Engineer: The target is integration host factor subunit alpha, from Pseudomonadota.

Target sequence: MSKVENITRQKLYDLVFQELGLSKISCSAFVDTLFDSLIANLKKDKKVKIALFGTFSKKNKKSRVGRNPKTKEEKTISSRNVVTFKASKLLIKKINRFNA

Starting binder: SDEEIARAFREDNSPIIPVFERFGRETGLSPNRVFAAFGSATARLLREILEENPGLSPREAARAWFERALNQ

Here is the predicted structure of the unmutated complex.
Amino acid sequence: MSKVENITRQKLYDLVFQELGLSKISCSAFVDTLFDSLIANLKKDKKVKIALFGTFSKKNKKSRVGRNPKTKEEKTISSRNVVTFKASKLLIKKINRFNA
Amino acid sequence: SDEEIARAFREDNSPIIPVFERFGRETGLSPNRVFAAFGSATARLLREILEENPGLSPREAARAWFERALNQ
Repeated sequence: MSKVENITRQKLYDLVFQELGLSKISCSAFVDTLFDSLIANLKKDKKVKIALFGTFSKKNKKSRVGRNPKTKEEKTISSRNVVTFKASKLLIKKINRFNA
Repeated sequence: SDEEIARAFREDNSPIIPVFERFGRETGLSPNRVFAAFGSATARLLREILEENPGLSPREAARAWFERALNQ
């Protein structure tokens, strides 16, 4: 059965702990610092490439007008920045080989 | 805005998680497997850094990890 499991920050702490065997406090400190650094670099418009995995980047989504289909009222949806991700070819191959 | 990005990254769920969920929906790839691959890639690089520089604090290791990631 294909389901999306709950993906959480705690799960990432656990994965890093399983791989390295460091203390849970050290693993959580590393992960938290990693996310803070990711935010800081994306705010500076730098792309963050993780070898053999993929690239995170910031994308500015333009303002647009949306219409509520129930009320027919138009609303302006403001410009916003979002995080995007582009997977490496190797990651895609690995995922396709181990289909979930 | 930058505040919207910071808010996304400060949620209890990792800011990476919504990106992986969206990526999985758009591509049909398993988001859980993408997330597990991210955790494994992250841990392997951290292990390499600690083997090369034993005794780094978690903050120092994260900075070194990012410098390596940014220079790839």

Analyst: All structures and outcomes here are computed predictions, with no experimental confirmation.

Engineer: What happens with F9M+F35Y in the binder?

Analyst: The pair is predicted to be neutral, so the starting binder remains the working design. Phe9 lies against the target's Leu38, Ile39, Leu42 and Val83, while Met9 finds no lasting partner. Tyr35 trades the target's Ile7, Lys11, Leu12 and Leu15 for Thr8. The contacts don't explain why these losses are tolerated.

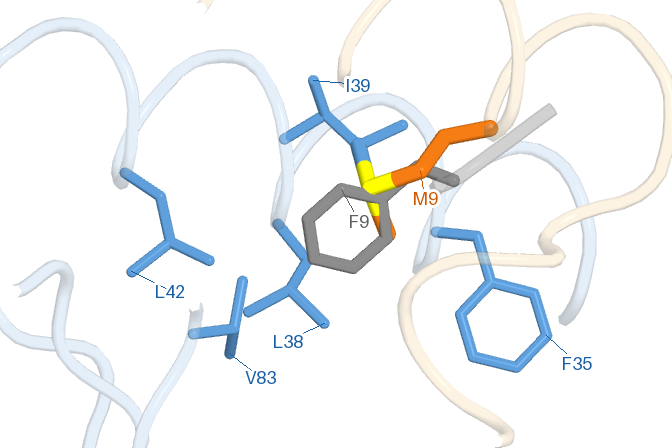
F9M near the target's Leu38, Ile39, Leu42 and Val83, with the old side chain gray, the new one orange and target residues blue. Dashes in these pictures mark polar contacts in a single prediction; the discussion ignores those that don't recur across predictions.

Engineer: How about R33D+T42W, both in helix 3?

Analyst: The modelled interface deteriorates, and the candidate is dropped. Originally Arg33 touches the target's Phe98 and hydrogen bonds to its backbone, while Thr42 meets target Phe30. The candidate cannot be placed reliably, so charge reversal and tryptophan's bulk are only possible causes.

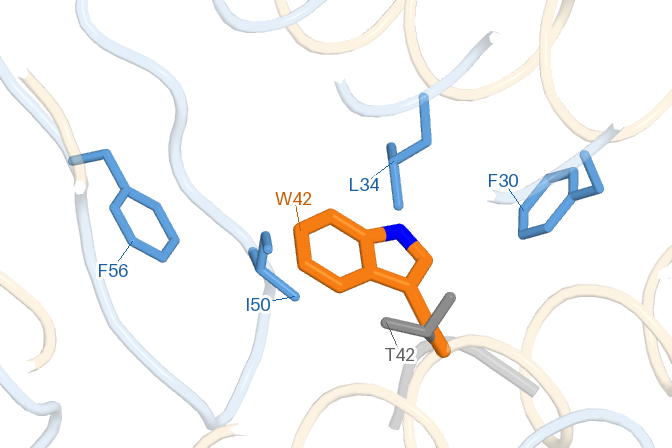
T42W laid onto the earlier design's pose, near target Phe30, Leu34, Ile50 and Phe56.

Engineer: And E11D+F20W?

Analyst: The calculation sees little difference, so neither is kept. Loop residue 11 only grazes the target's Arg9 either way. In helix 2, Trp20 meets the same target aromatics as Phe20, namely Phe53, Phe56 and Phe85, so the larger ring finds no new partner.

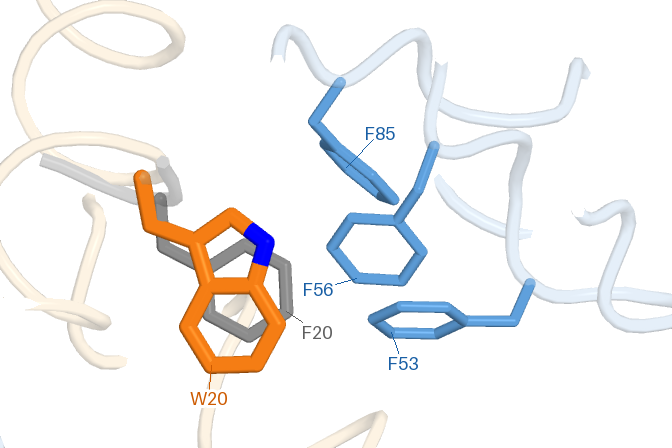
F20W beside target Phe53, Phe56 and Phe85.

Engineer: What does E11D do alone?

Analyst: It is predicted to be beneficial and enters the working design. Where Glu11 hardly reaches the target, Asp11 rests against its Thr8 and hydrogen bonds to its Arg9 backbone. The shorter side chain may position the carboxylate better, although that bond does not appear alongside Trp20.

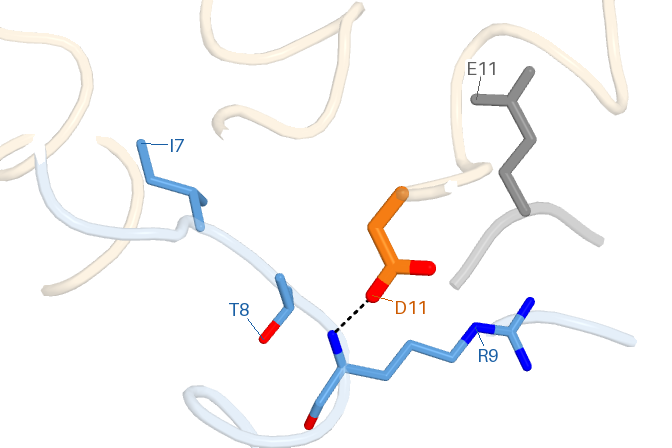
E11D near target Ile7, Thr8 and Arg9, with the old binder laid onto the new pose.

Engineer: Next is F35I+F66M.

Analyst: The modelled interface improves, and both are carried forward. Ile35 only brushes the target's Leu12 and Leu15, giving up most of the ring's contacts. In helix 4, Met66 keeps the target's Ser37, Leu38 and Val48 and exchanges Leu34 for Asn41. Flexible methionine may fit this partly polar surface better, but neither change is isolated.

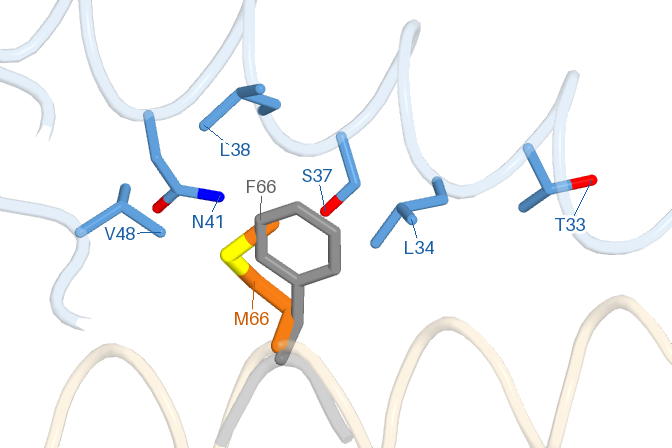
F66M among target Leu34, Ser37, Leu38, Asn41 and Val48.

Engineer: Where does N32I+A69E lead?

Analyst: To a candidate less likely to bind, by the model, so it is set aside. Residue 32 in helix 3 has no stable contact before or after. In helix 4, Ala69's backbone hydrogen bond with the target's Lys49 gives way to a bond from Glu69 to the target's Ala51 backbone. That may be a poor exchange, though Ile32 could also contribute.

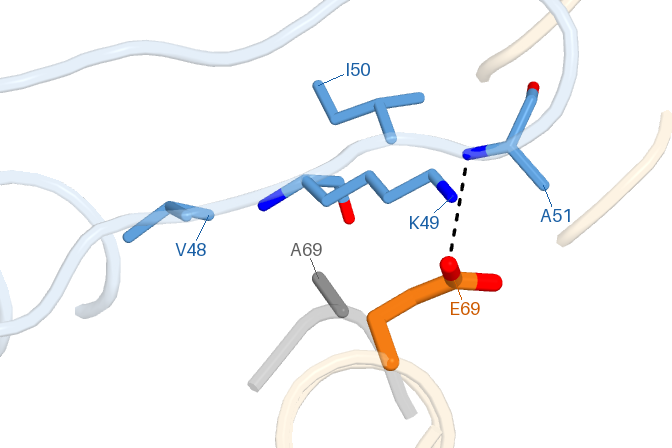
A69E near target Val48, Lys49, Ile50 and Ala51.

Engineer: What about R22Q+N32Q?

Analyst: It is expected neither to help nor to hurt, and the working design stands. Gln22 in helix 2 loses arginine's hydrogen bond to the target's Val83 backbone, while Gln32 stays as unengaged as Asn32. That bond appears dispensable here.

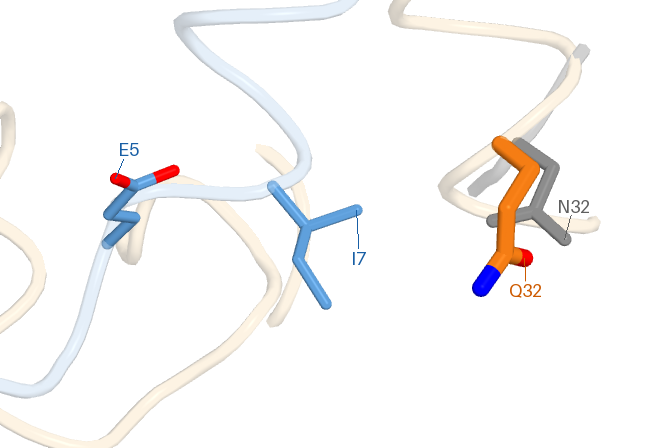
N32Q near target Glu5 and Ile7.

Engineer: How does F23L+A62E fare?

Analyst: The calculation disfavors it, so it is discarded. In helix 2, Leu23 retains the target's Phe85 but loses Ala87. In helix 4, Glu62 keeps alanine's target partners, Phe30 and Thr33, adds Leu34 and hydrogen bonds to Ser37. Burying a charge beside hydrophobic residues may cost more than that bond returns, or the lost ring at 23 may matter.

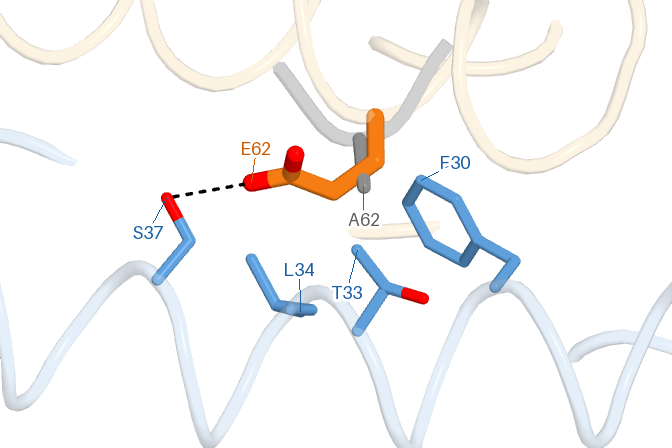
A62E beside target Phe30, Thr33, Leu34 and Ser37.

Engineer: And N32E+A43I?

Analyst: This pair is expected to help and joins the working design. Glu32 forms no lasting contact. In helix 3, Ala43 reaches the target's Glu19 and Leu20, and Ile43 extends to Leu15 and Val16 too. Fuller hydrophobic packing is a plausible cause, though Glu32's share is unknown.

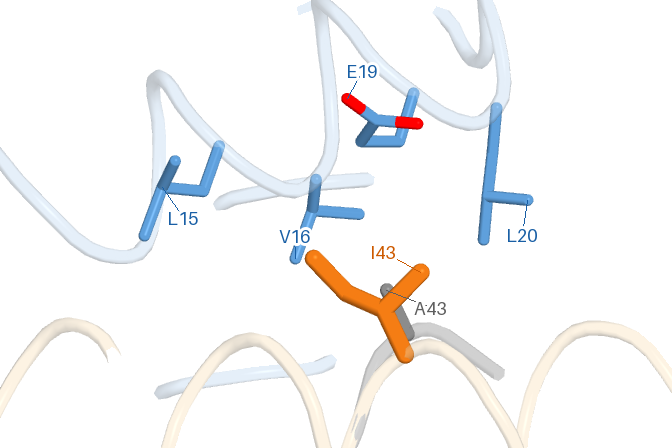
A43I against target Leu15, Val16, Glu19 and Leu20.

Engineer: What comes of I16L, in the loop before helix 2?

Analyst: It is predicted to be deleterious, and Ile16 stays. Isoleucine only skims the target's Thr8 at this stage, whereas leucine settles against its Phe35, Leu38 and Phe56. Elsewhere, binder Met66 loses target Asn41. The new contacts look attractive and don't account for the result.

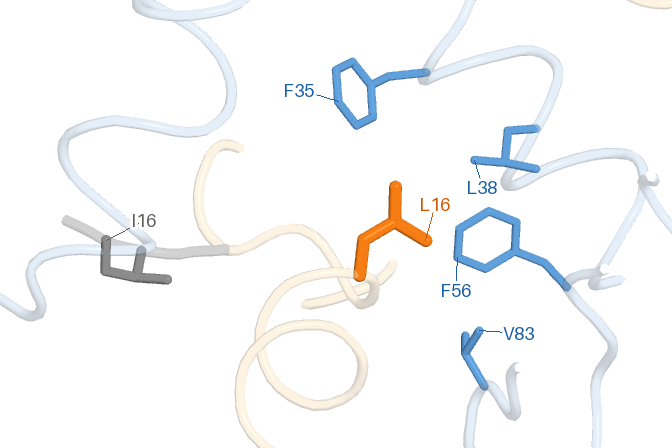
I16L near target Phe35, Leu38, Phe56 and Val83, with the old binder laid onto the new pose.

Engineer: What about S1T, at the binder's amino terminus?

Analyst: The modelled interface deteriorates, so serine remains. Ser1 shares a backbone hydrogen bond with the target's Asn81, which Thr1 scarcely reaches, and binder Ile5 also loses target Val82. Threonine's branching may disturb how the terminus lies along this strand.

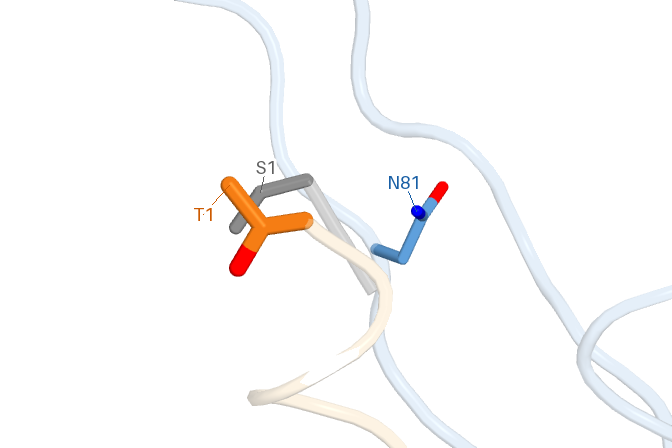
S1T beside target Asn81.

Engineer: What does I43R do?

Analyst: The calculation strongly disfavors it, and Ile43 is retained. Arginine forms a salt bridge with the target's Glu19, hydrogen bonds to its Leu15 backbone and still meets Leu20, but gives up isoleucine's packing against Leu15 and Val16. The polar bonds apparently cannot replace hydrophobic coverage.

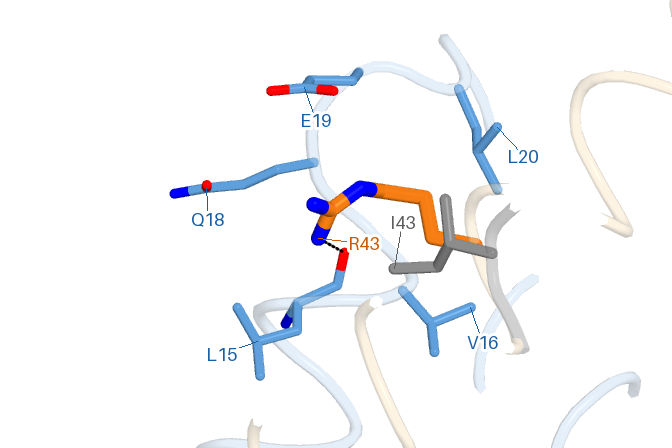
I43R near target Leu15, Val16, Glu19 and Leu20.

Engineer: How does A37V+L70Y turn out?

Analyst: It is much less likely to bind, by the model, and is not kept. Val37 in helix 3 meets the target's Phe53, just as alanine does. In helix 4, Tyr70 keeps leucine's contact with target Lys46 but leaves Asn41 for Lys47 and Val48. Far away, binder Ile5 and Phe9 lose hydrophobic contacts, suggesting that added bulk at either site shifts the binder.

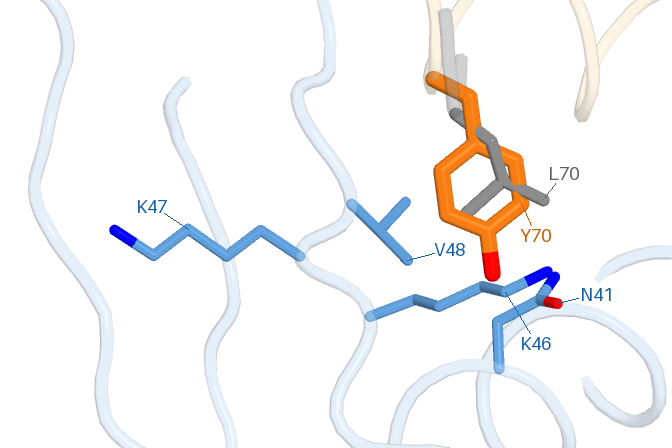
L70Y near target Asn41, Lys46, Lys47 and Val48.

Engineer: And A62Y?

Analyst: It is expected to hurt badly, so Ala62 stays. Tyrosine adds the target's Leu34 and Ser37 to Phe30 and Thr33, hydrogen bonding to Ser37. However, binder Thr42 loses target Phe30, and binder Leu50 loses target Leu22. Taken with the glutamate candidate, this suggests that large side chains here disturb neighboring packing.

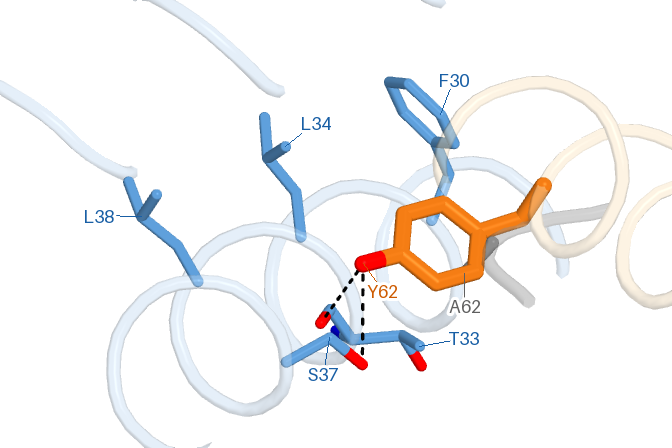
A62Y beside target Phe30, Thr33, Leu34 and Ser37.

Engineer: What is the effect of D11E+F20L?

Analyst: The prediction is essentially level, leaving the working design unchanged. Asp11, now touching the target's Asn6, becomes a glutamate without a regular partner. Phe20 at this point lies against target Thr8 and Phe35, while Leu20 meets Phe53, Phe56 and Phe85. Since aspartate alone is favored earlier, leucine might be offsetting its loss.

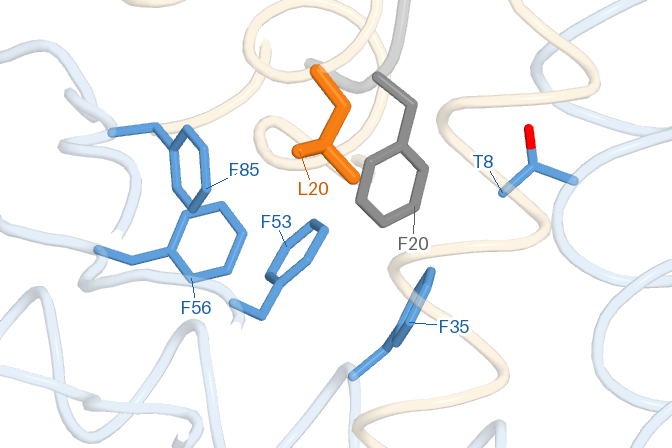
F20L among target Thr8, Phe35, Phe53, Phe56 and Phe85.

Engineer: What happens with I35F+G39A, both in helix 3?

Analyst: The modelled interface improves, and both are adopted. Ile35 currently touches the target's Thr8, Lys11 and Leu12, while the restored phenylalanine covers Ile7, Lys11, Leu12 and Leu15. Ala39, like glycine, only brushes target Leu12 and Leu15, but may steady the helix. Either could supply the gain, and the result hints that the earlier F35I+F66M benefit comes from methionine.

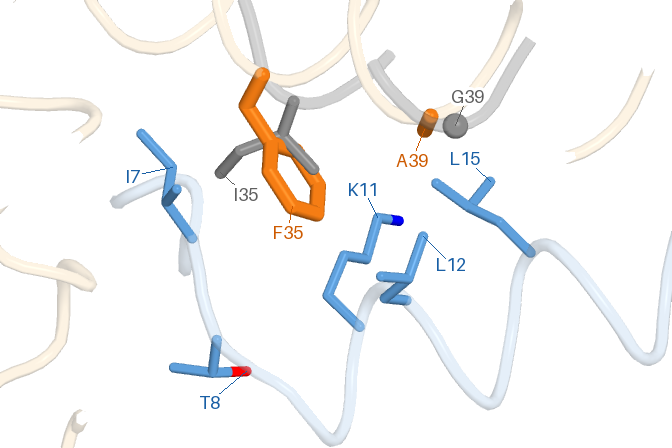
I35F+G39A near target Ile7, Thr8, Lys11, Leu12 and Leu15.

Engineer: Which design is best overall?

Analyst: This last candidate, which the calculation favors far above the start. It carries E11D+N32E+G39A+A43I+F66M.

Final binder: SDEEIARAFRDDNSPIIPVFERFGRETGLSPERVFAAFASATIRLLREILEENPGLSPREAARAWMERALNQ

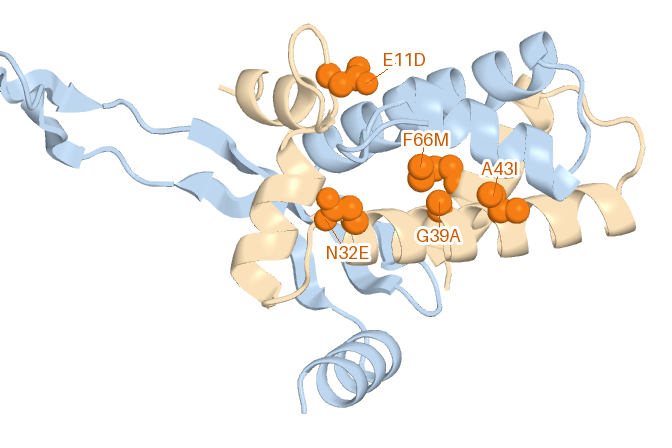
The whole final complex, target pale blue and binder pale orange, with side chains that differ from the start as orange spheres.

Engineer: What does this target want from a binder?

Analyst: The predictions favor broad hydrophobic coverage with closely fitted side chains. Binder Ile5 and Phe9 cover the target's Ile39, Leu42 and Val83, and binder Phe23 and Phe38 share target Phe56. Binder Phe35 and Ile43 lie along the target helix from Lys11 to Leu20, and position 43 gives the clearest preference for a hydrophobic side chain over a charged one. In helix 4, small Ala62 and aromatic Trp65 meet target Phe30, with flexible Met66 against target Leu38 and Val48.

At the edges, the model favors binder Asp11 bonding to the target's Arg9 backbone, and Ser1 and Ala69 pairing with the backbones of target Asn81 and Lys49. Binder positions 20 and 22 look more tolerant, though only paired changes test them.

The predictions argue against arginine at binder position 43, bulk at 62, threonine at 1 and leucine at 16, and against the pairs R33D+T42W, N32I+A69E and A37V+L70Y. An added hydrogen bond or salt bridge appears to be a poor trade when it costs the surrounding hydrophobic fit.